The target is the beta-propeller domain-containing WD repeat protein 54 of Hemiselmis andersenii, possibly just one domain of it: MRAPGECITAVRLRANLCIASTVLGKIFIFNVDSRAIIADIQAHARACAAIAIHPLNLVIASVSEDTHWVVWNLDRVEKQEIEAIASGTVKDKMLCGVSFTGERGKDLHLAAFDSEYIFHLEGDPVPG

The starting binder is a 112-residue nanobody: EVQLVESGGGLVQAGGSLRLSCVASGIDSSKHAMAWYRQPPGNERDWVATITRRGTSYADSVKGRFTVSRDNAKNTLYLQMNSLEPEDTATYYCWDYNKQIWGQGTLVTVSS

Structure prediction before any mutation:
Amino acid sequence: MRAPGECITAVRLRANLCIASTVLGKIFIFNVDSRAIIADIQAHARACAAIAIHPLNLVIASVSEDTHWVVWNLDRVEKQEIEAIASGTVKDKMLCGVSFTGERGKDLHLAAFDSEYIFHLEGDPVPG
Amino acid sequence: EVQLVESGGGLVQAGGSLRLSCVASGIDSSKHAMAWYRQPPGNERDWVATITRRGTSYADSVKGRFTVSRDNAKNTLYLQMNSLEPEDTATYYCWDYNKQIWGQGTLVTVSS
């Protein structure tokens, strides 16, 4: 996958899509079959440190050093439609890791820079 | 053509309040995730607040002082800013996550 001139912070794969985050807070979605970038998402004001893909849906979570996390529905990304469906923050924590966890991927676990704790977000940030 | 137009910025003394507006045209923004960002002079854009269908979220530096809301009838996003501090001085931008577009910005200056 060719980066669009920005430093890549994370890469994840689902089927024929490559999803990459950058130090400038962007998320690029690349279709490996067509070899085209199909989405260029300005997700965060600071580095997007990590992304996770939902185990059951074409949904991702992104986290940033600005303490902000966002959950994205990419169901219609091939049609140039994206949706941010939930967001939040972990007070005073620069986030550096994220994972969907729990039954059917209903929870998020978040890691922060210089924290000895993993933050657990209960409740379904992704409907369905 | 989709446009976002911010207004309501100005000069205010520390401790004061302002209400910013962002009028969307060309779309029904009431179902979109929307956000306020700000760019302090000489610095990068920072996230301030986000509203989604699921609720609202705020940066730590503004939590408890700022409130994001929207008026579906006017297709308008608001940012109520209370207890303003000089550190809140910035150009404030409205952002539509779904359309990936910015407004032009409105300048807020907080004097001490």

The site spans target strands A39–Q42, H68–W72 and E83–T89, with neighbouring loops. The nanobody meets it through its framework and its binding loops, chiefly CDR2 and CDR3. Numbering is sequential along each chain and follows no antibody scheme.

All structures and binding changes here are computed by a model, with nothing measured. Every mutation is in the binder, and each trial is made from and compared with the running best.

## Trial 1: position 54

What does R54K do in CDR2? It scores above the starting design and becomes the running best. The arginine hydrogen-bonds to the backbone of target D124 and P125 and leans on P125. Lysine keeps the D124 bond and rests against target A86 instead. A slimmer side chain that stays positive may fit better beside this strand.

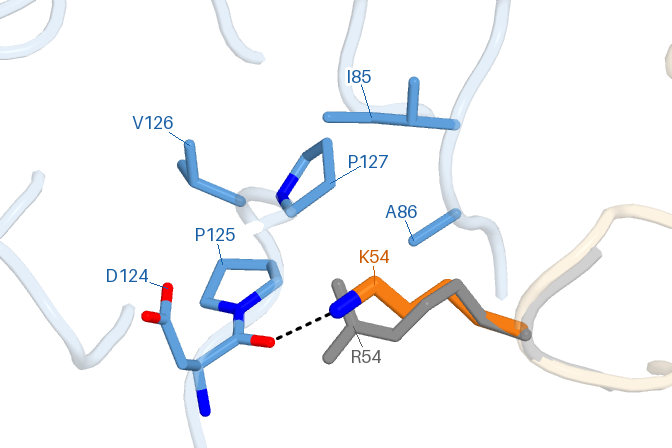
R54K is shown with the old side chain in gray, the new one in orange and target residues, including A86, D124 and P125, in blue. Each close-up shows one of several predicted models, with close polar atoms joined by dashes; the discussion ignores those that don't recur across predictions.

## Trial 2: positions 52, 53 and 98

How does T52S/R53D/N98Y fare? It scores far below the running best, and the model cannot place it reliably. Binder T52 had contacted target I85 and A86, R53 had formed a salt bridge with target E83, and N98 had only grazed the site. Aspartate may repel E83, though the mutations cannot be judged separately.

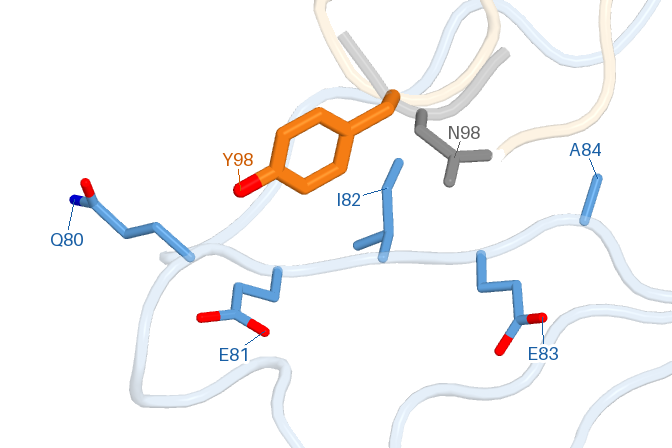
N98Y is overlaid on the earlier pose, near target I82, E83 and A84.

## Trial 3: positions 31 and 57

What follows from K31R/S57N? The pair is predicted to diminish binding sharply, leaving no dependable complex. Binder K31, in CDR1, has no steady contact, whereas S57 hydrogen-bonds to target S87 and touches G88. That makes the larger asparagine the likelier cause, without proving it.

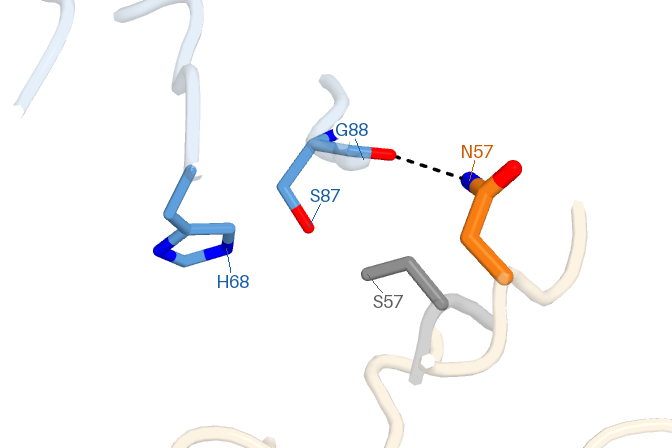
S57N appears with target H68, S87 and G88.

## Trial 4: positions 57, 97 and 100

What happens with S57F/Y97F/Q100L? The variant is much less likely to bind, by the model, and its placement is uncertain. It removes the polar groups of binder S57 and Q100, which had bonded to target S87 and the Q42 backbone, respectively. Y97, which had lain against target W72 and A84, loses its hydroxyl. Lost hydrogen bonds or crowding at 57 could be responsible.

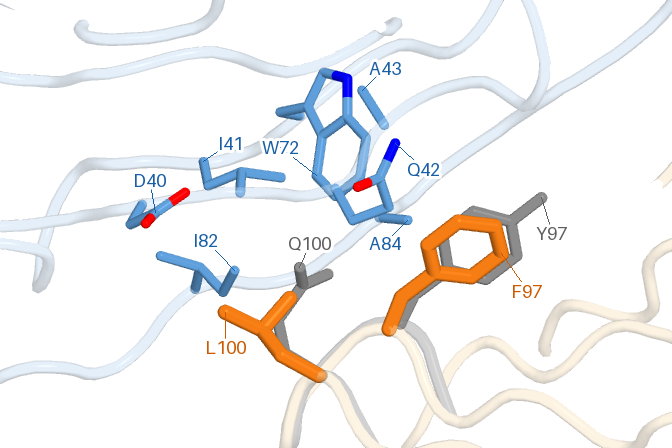
Y97F and Q100L are laid onto the earlier pose beside target I41, Q42, W72 and A84.

## Trial 5: positions 52, 97 and 98

Where does T52S/Y97L/N98L land? It scores far below the running best, with no trustworthy pose. Serine lacks the methyl group that binder T52 carries near target I85 and A86, and leucine replaces the Y97 ring beside target W72. Both may loosen the fit, while N98 has little contact to lose.

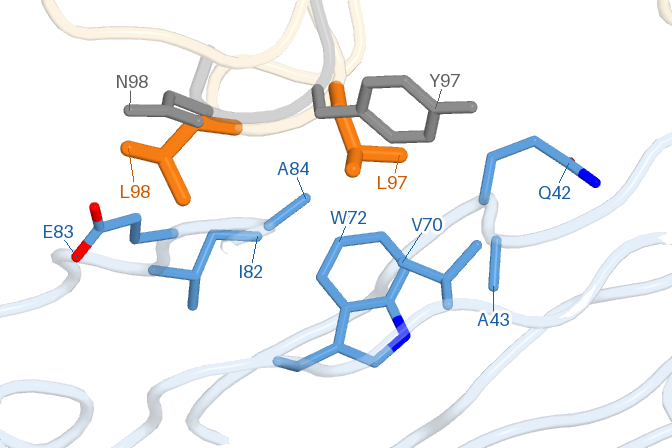
Y97L and N98L are superimposed on the earlier pose, with target W72, I82 and A84.

## Trial 6: positions 57 and 95

What is the effect of S57T/W95Y? It is predicted to boost binding, and both mutations join R54K in the running best. T57 keeps serine's hydrogen bond to target S87, adds one to that residue's backbone, and touches target S87 through T89. In CDR3, Y95 lies against target Q42 as tryptophan did, but also bonds to its backbone.

Nearby, binder Y37 gains a bond to the same backbone, while binder Q100 shifts its bond from there to the backbone of target D40 and reaches A39. Better pairing with exposed strand backbone plausibly explains the gain, though neither mutation can take sole credit.

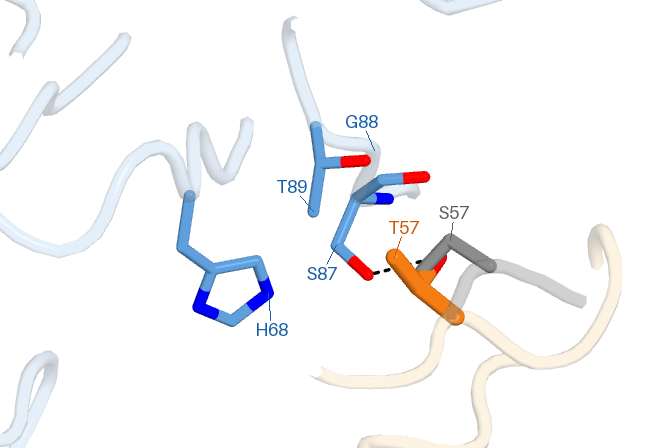
S57T is drawn alongside target S87, G88 and T89.

## Trial 7: positions 53, 95 and 98

How does the design respond to R53S/Y95L/N98D? By the model, it is far less likely to bind, and no clear pose emerges. Serine cannot keep the salt bridge to target E83, nor leucine the hydroxyl bond to target Q42. Binder N98, by now bonded to the backbone of target I82, becomes an acid that may be unwelcome near target E81 and E83.

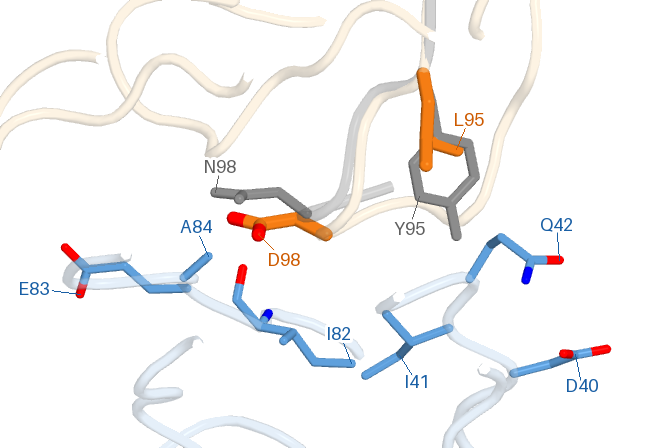
N98D and Y95L are placed on the earlier pose, near target Q42, I82 and E83.

## Trial 8: positions 57 and 98

What comes of T57L/N98W? This pair scores far below the running best and cannot be positioned with confidence. Both original residues are small and polar, with T57 bonding to target S87 and N98 to the backbone of target I82. Larger hydrophobic groups probably fit poorly so close to the target's main chain.

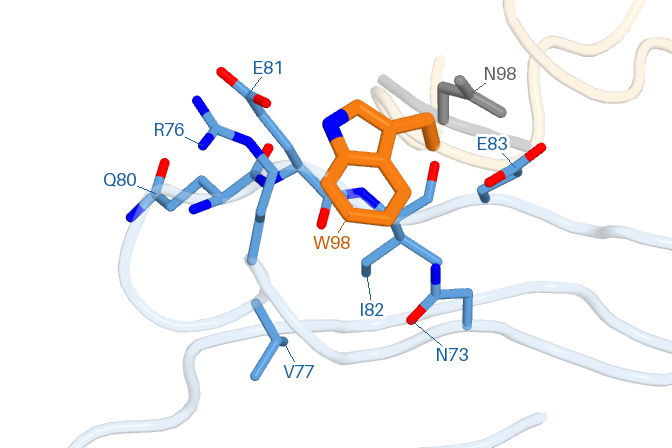
N98W is overlaid on the earlier pose among target R76, V77, E81 and I82.

## Trial 9: positions 52 and 97

How does T52Q/Y97K compare? It is predicted to diminish binding greatly, and the pose is unresolved. Glutamine may be too long for the place binder T52 occupies along target A84–A86. Lysine trades the ring beside target W72 and A84 for a charge, which may suit that nonpolar patch badly.

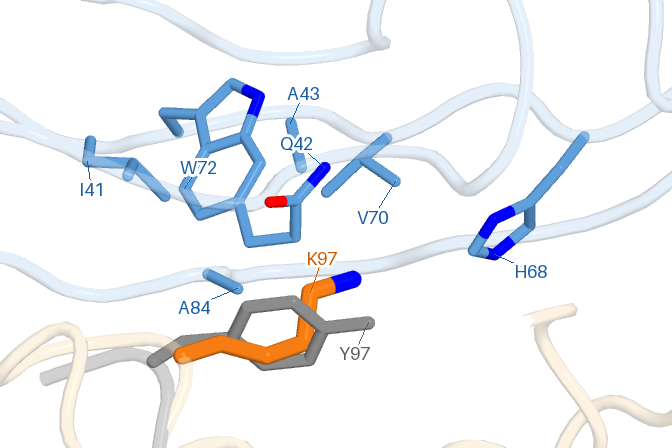
Y97K is set onto the earlier pose with target V70, W72 and A84.

## Trial 10: positions 95 and 98

What does Y95L/N98Y bring? The variant scores far below the running best and docks differently. Binder Y95 and N98 had bonded to the backbone of target Q42 and I82. Now L95 touches target A15, and Y98 meets target P55 and L56, outside the original site. The old bonds may help hold CDR3 in register.

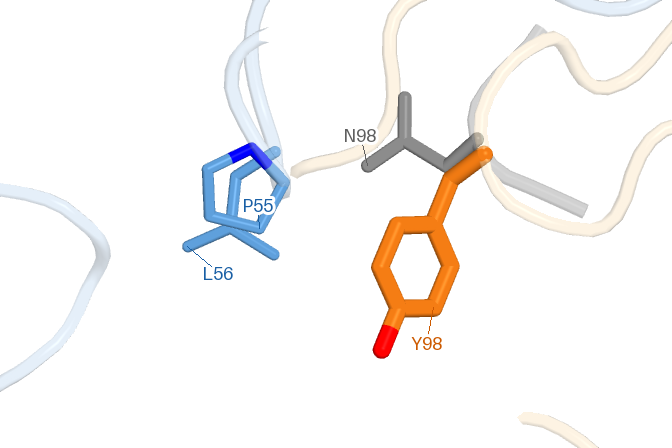
N98Y is shown by target P55 and L56, with the old binder laid onto the new pose.

## Trial 11: position 95

What about Y95R alone? It makes the nanobody much less likely to bind, by the model, with no reliable placement. Tyrosine both rests on target Q42 and bonds to its backbone. Arginine can donate hydrogen bonds too, so the position seems to favor an uncharged aromatic ring, as tyrosine and the earlier tryptophan provide.

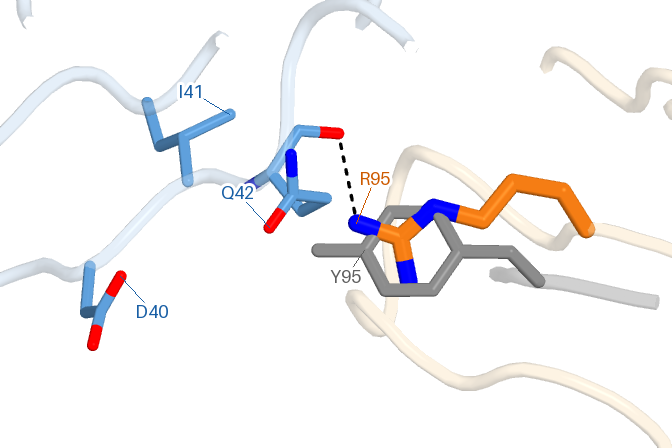
Y95R appears beside target D40, I41 and Q42.

## Trial 12: positions 50, 58 and 98

How does T50D/Y58F/N98T turn out? It scores above the running best, and all three mutations are carried forward. Binder T50 only brushed target H68 and S87, but D50 hydrogen-bonds to both, its carboxylate being a natural acceptor for histidine and serine. T98 retains a bond to the backbone of target I82, adds a main-chain bond with it, and reaches target E81.

Binder position 58 hardly meets target T89 before or after, and binder D60 loses its bond to the backbone of target D92. The contacts suggest that 50 and 98 drive the gain, but neither is tested alone.

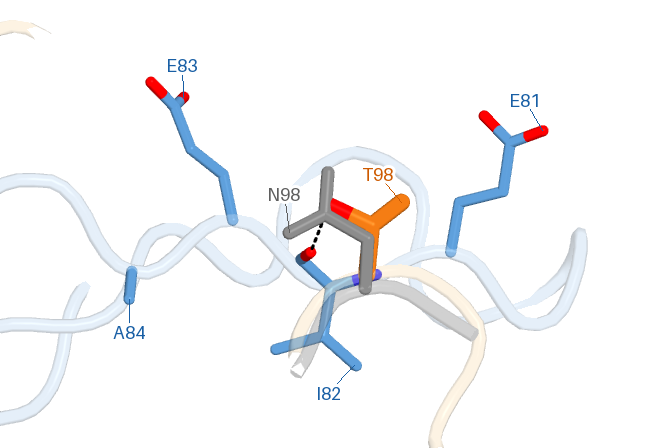
N98T is drawn with target E81, I82 and E83.

## Trial 13: positions 50, 52 and 54

What results from D50S/T52Y/K54I? The set is predicted to diminish binding severely and yields no convincing complex. Serine may be too short to bridge target H68 and S87 as D50 does. Where binder T52 and K54 now both meet target I85 and A86, tyrosine adds bulk and isoleucine removes a charge. Any of these could contribute.

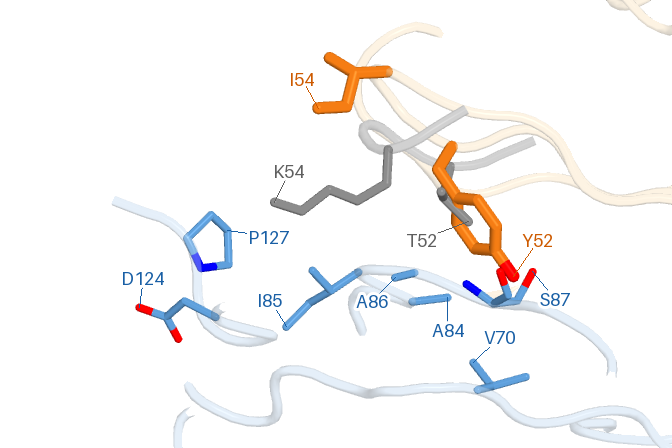
T52Y and K54I are superimposed on the earlier pose, near target I85, A86 and D124.

## Trial 14: position 52

What does T52W do by itself? It scores far below the running best. Tryptophan still touches target I85 and A86, but threonine's hydrogen bond to the I85 backbone disappears, and binder K54 loses contact with both residues. The large ring appears to cost a polar anchor and displace a neighbour.

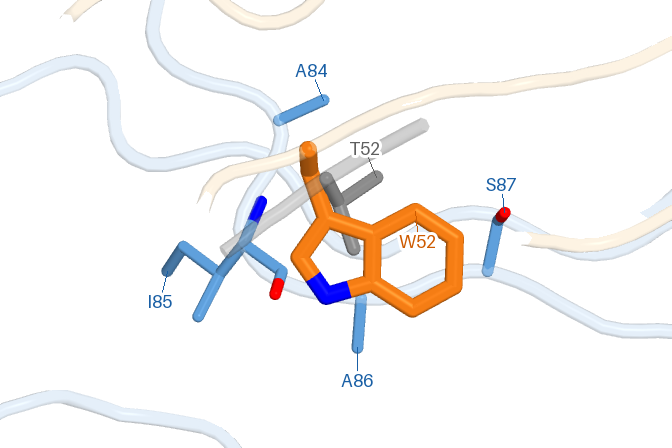
T52W is shown with target A84, I85, A86 and S87.

## Trial 15: positions 98 and 100

Where does T98V/Q100N leave the design? It is far less likely to bind, by the model. Valine resembles threonine in shape and still touches target I82, but loses the hydrogen bonds there and the contact with target E81. The shorter N100 bonds to target D40 yet no longer reaches A39 or I41.

Elsewhere, binder R53 and D60 gain hydrogen bonds, while T52, K54 and T57 each lose some packing. These modest substitutions seem to shift the fit across the interface.

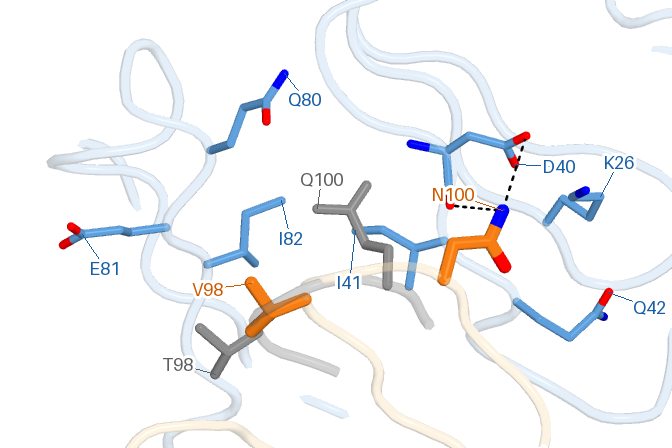
Q100N and T98V appear with target D40, I41, E81 and I82.

## Trial 16: position 54

How does K54D fare? This charge reversal is predicted to diminish binding steeply, and the model settles on no firm pose. Lysine had lain against target I85 and A86, contacts that alone do not explain so large a drop. Aspartate may be too short, or be repelled by nearby target D124, either of which fits the tolerance of arginine and lysine.

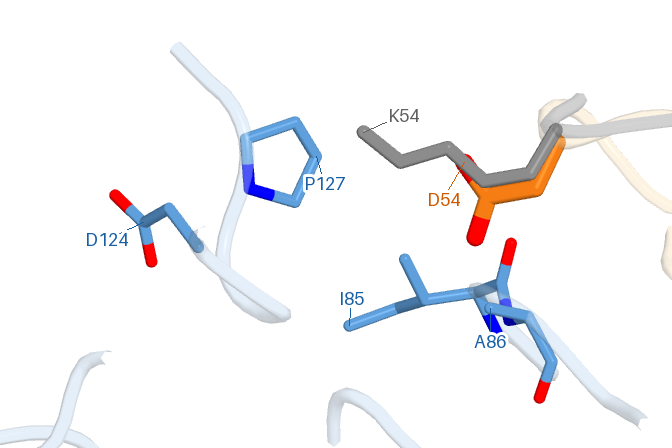
K54D is laid onto the earlier pose beside target I85, A86, D124 and P127.

## Trial 17: positions 53 and 97

What happens with R53I/Y97H? It scores far below the running best, with its placement in doubt. Isoleucine cannot replace the salt bridge between binder R53 and target E83, and histidine offers target W72 and A84 a smaller, more polar ring. Either loss could matter.

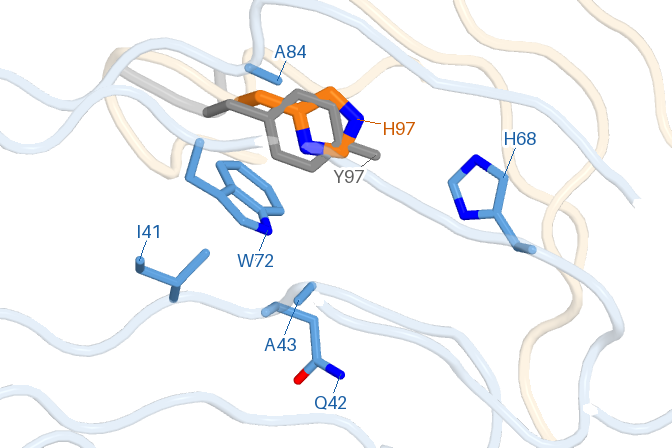
Y97H is drawn among target Q42, H68, W72 and A84.

## Trial 18: positions 50, 95 and 97

What is the effect of D50E/Y95L/Y97R? By the model, the variant is much less likely to bind. E50 keeps the bonds to target H68 and S87, while L95 touches target Q42 without bonding to it. R97 stays by target W72 but leaves A84 and bonds to the backbone of Q42 and A43.

Binder A33 and R53 gain main-chain bonds, but Y37 loses its bond to target Q42, and A33 and K54 lose their contacts with target A84 and A86. The new hydrogen bonds apparently do not make up for the lost aromatic rings and disturbed packing.

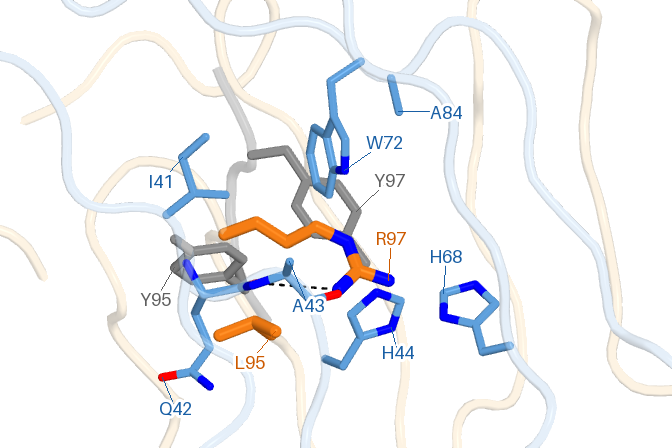
Y97R and Y95L are shown with target Q42, A43, W72 and A84.

## The resulting design

The overall best comes from trial 12 and carries T50D/R54K/S57T/Y58F/W95Y/N98T. It scores far above the start, and its interface is predicted with confidence.

Its sequence is: EVQLVESGGGLVQAGGSLRLSCVASGIDSSKHAMAWYRQPPGNERDWVADITRKGTTFADSVKGRFTVSRDNAKNTLYLQMNSLEPEDTATYYCYDYTKQIWGQGTLVTVSS

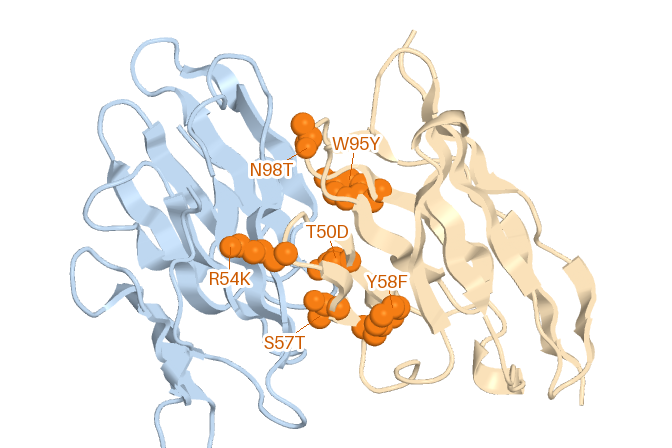
The whole final complex has the target in pale blue and the binder in pale orange, with side chains that differ from the start as orange spheres.

## What this target wants

The predictions favor compact hydrogen-bonding residues along target I82–S87: threonine at binder positions 52, 57 and 98, each bonded to the backbone, and aspartate at 50 between target H68 and S87. They also favor long, positive side chains at binder 53, paired with target E83, and at 54, where lysine scores above arginine.

Around target Q42, the preferred design uses binder Y37 and Y95 to combine ring contact with backbone bonds. Binder Y97 covers target W72 and A84, and binder Q100 spans target A39–I41. Untested support comes from binder E44 and D46 pairing with target R46, binder K99 pairing with target E81, and binder W47 resting on target H68 and T89.

The clearest things to avoid, each isolated by a single mutation, are tryptophan at binder 52, aspartate at 54 and arginine at 95. The predictions also disfavor replacing R53 or Y97 and putting bulky groups at 57 or 98, although that evidence comes only from combined mutations.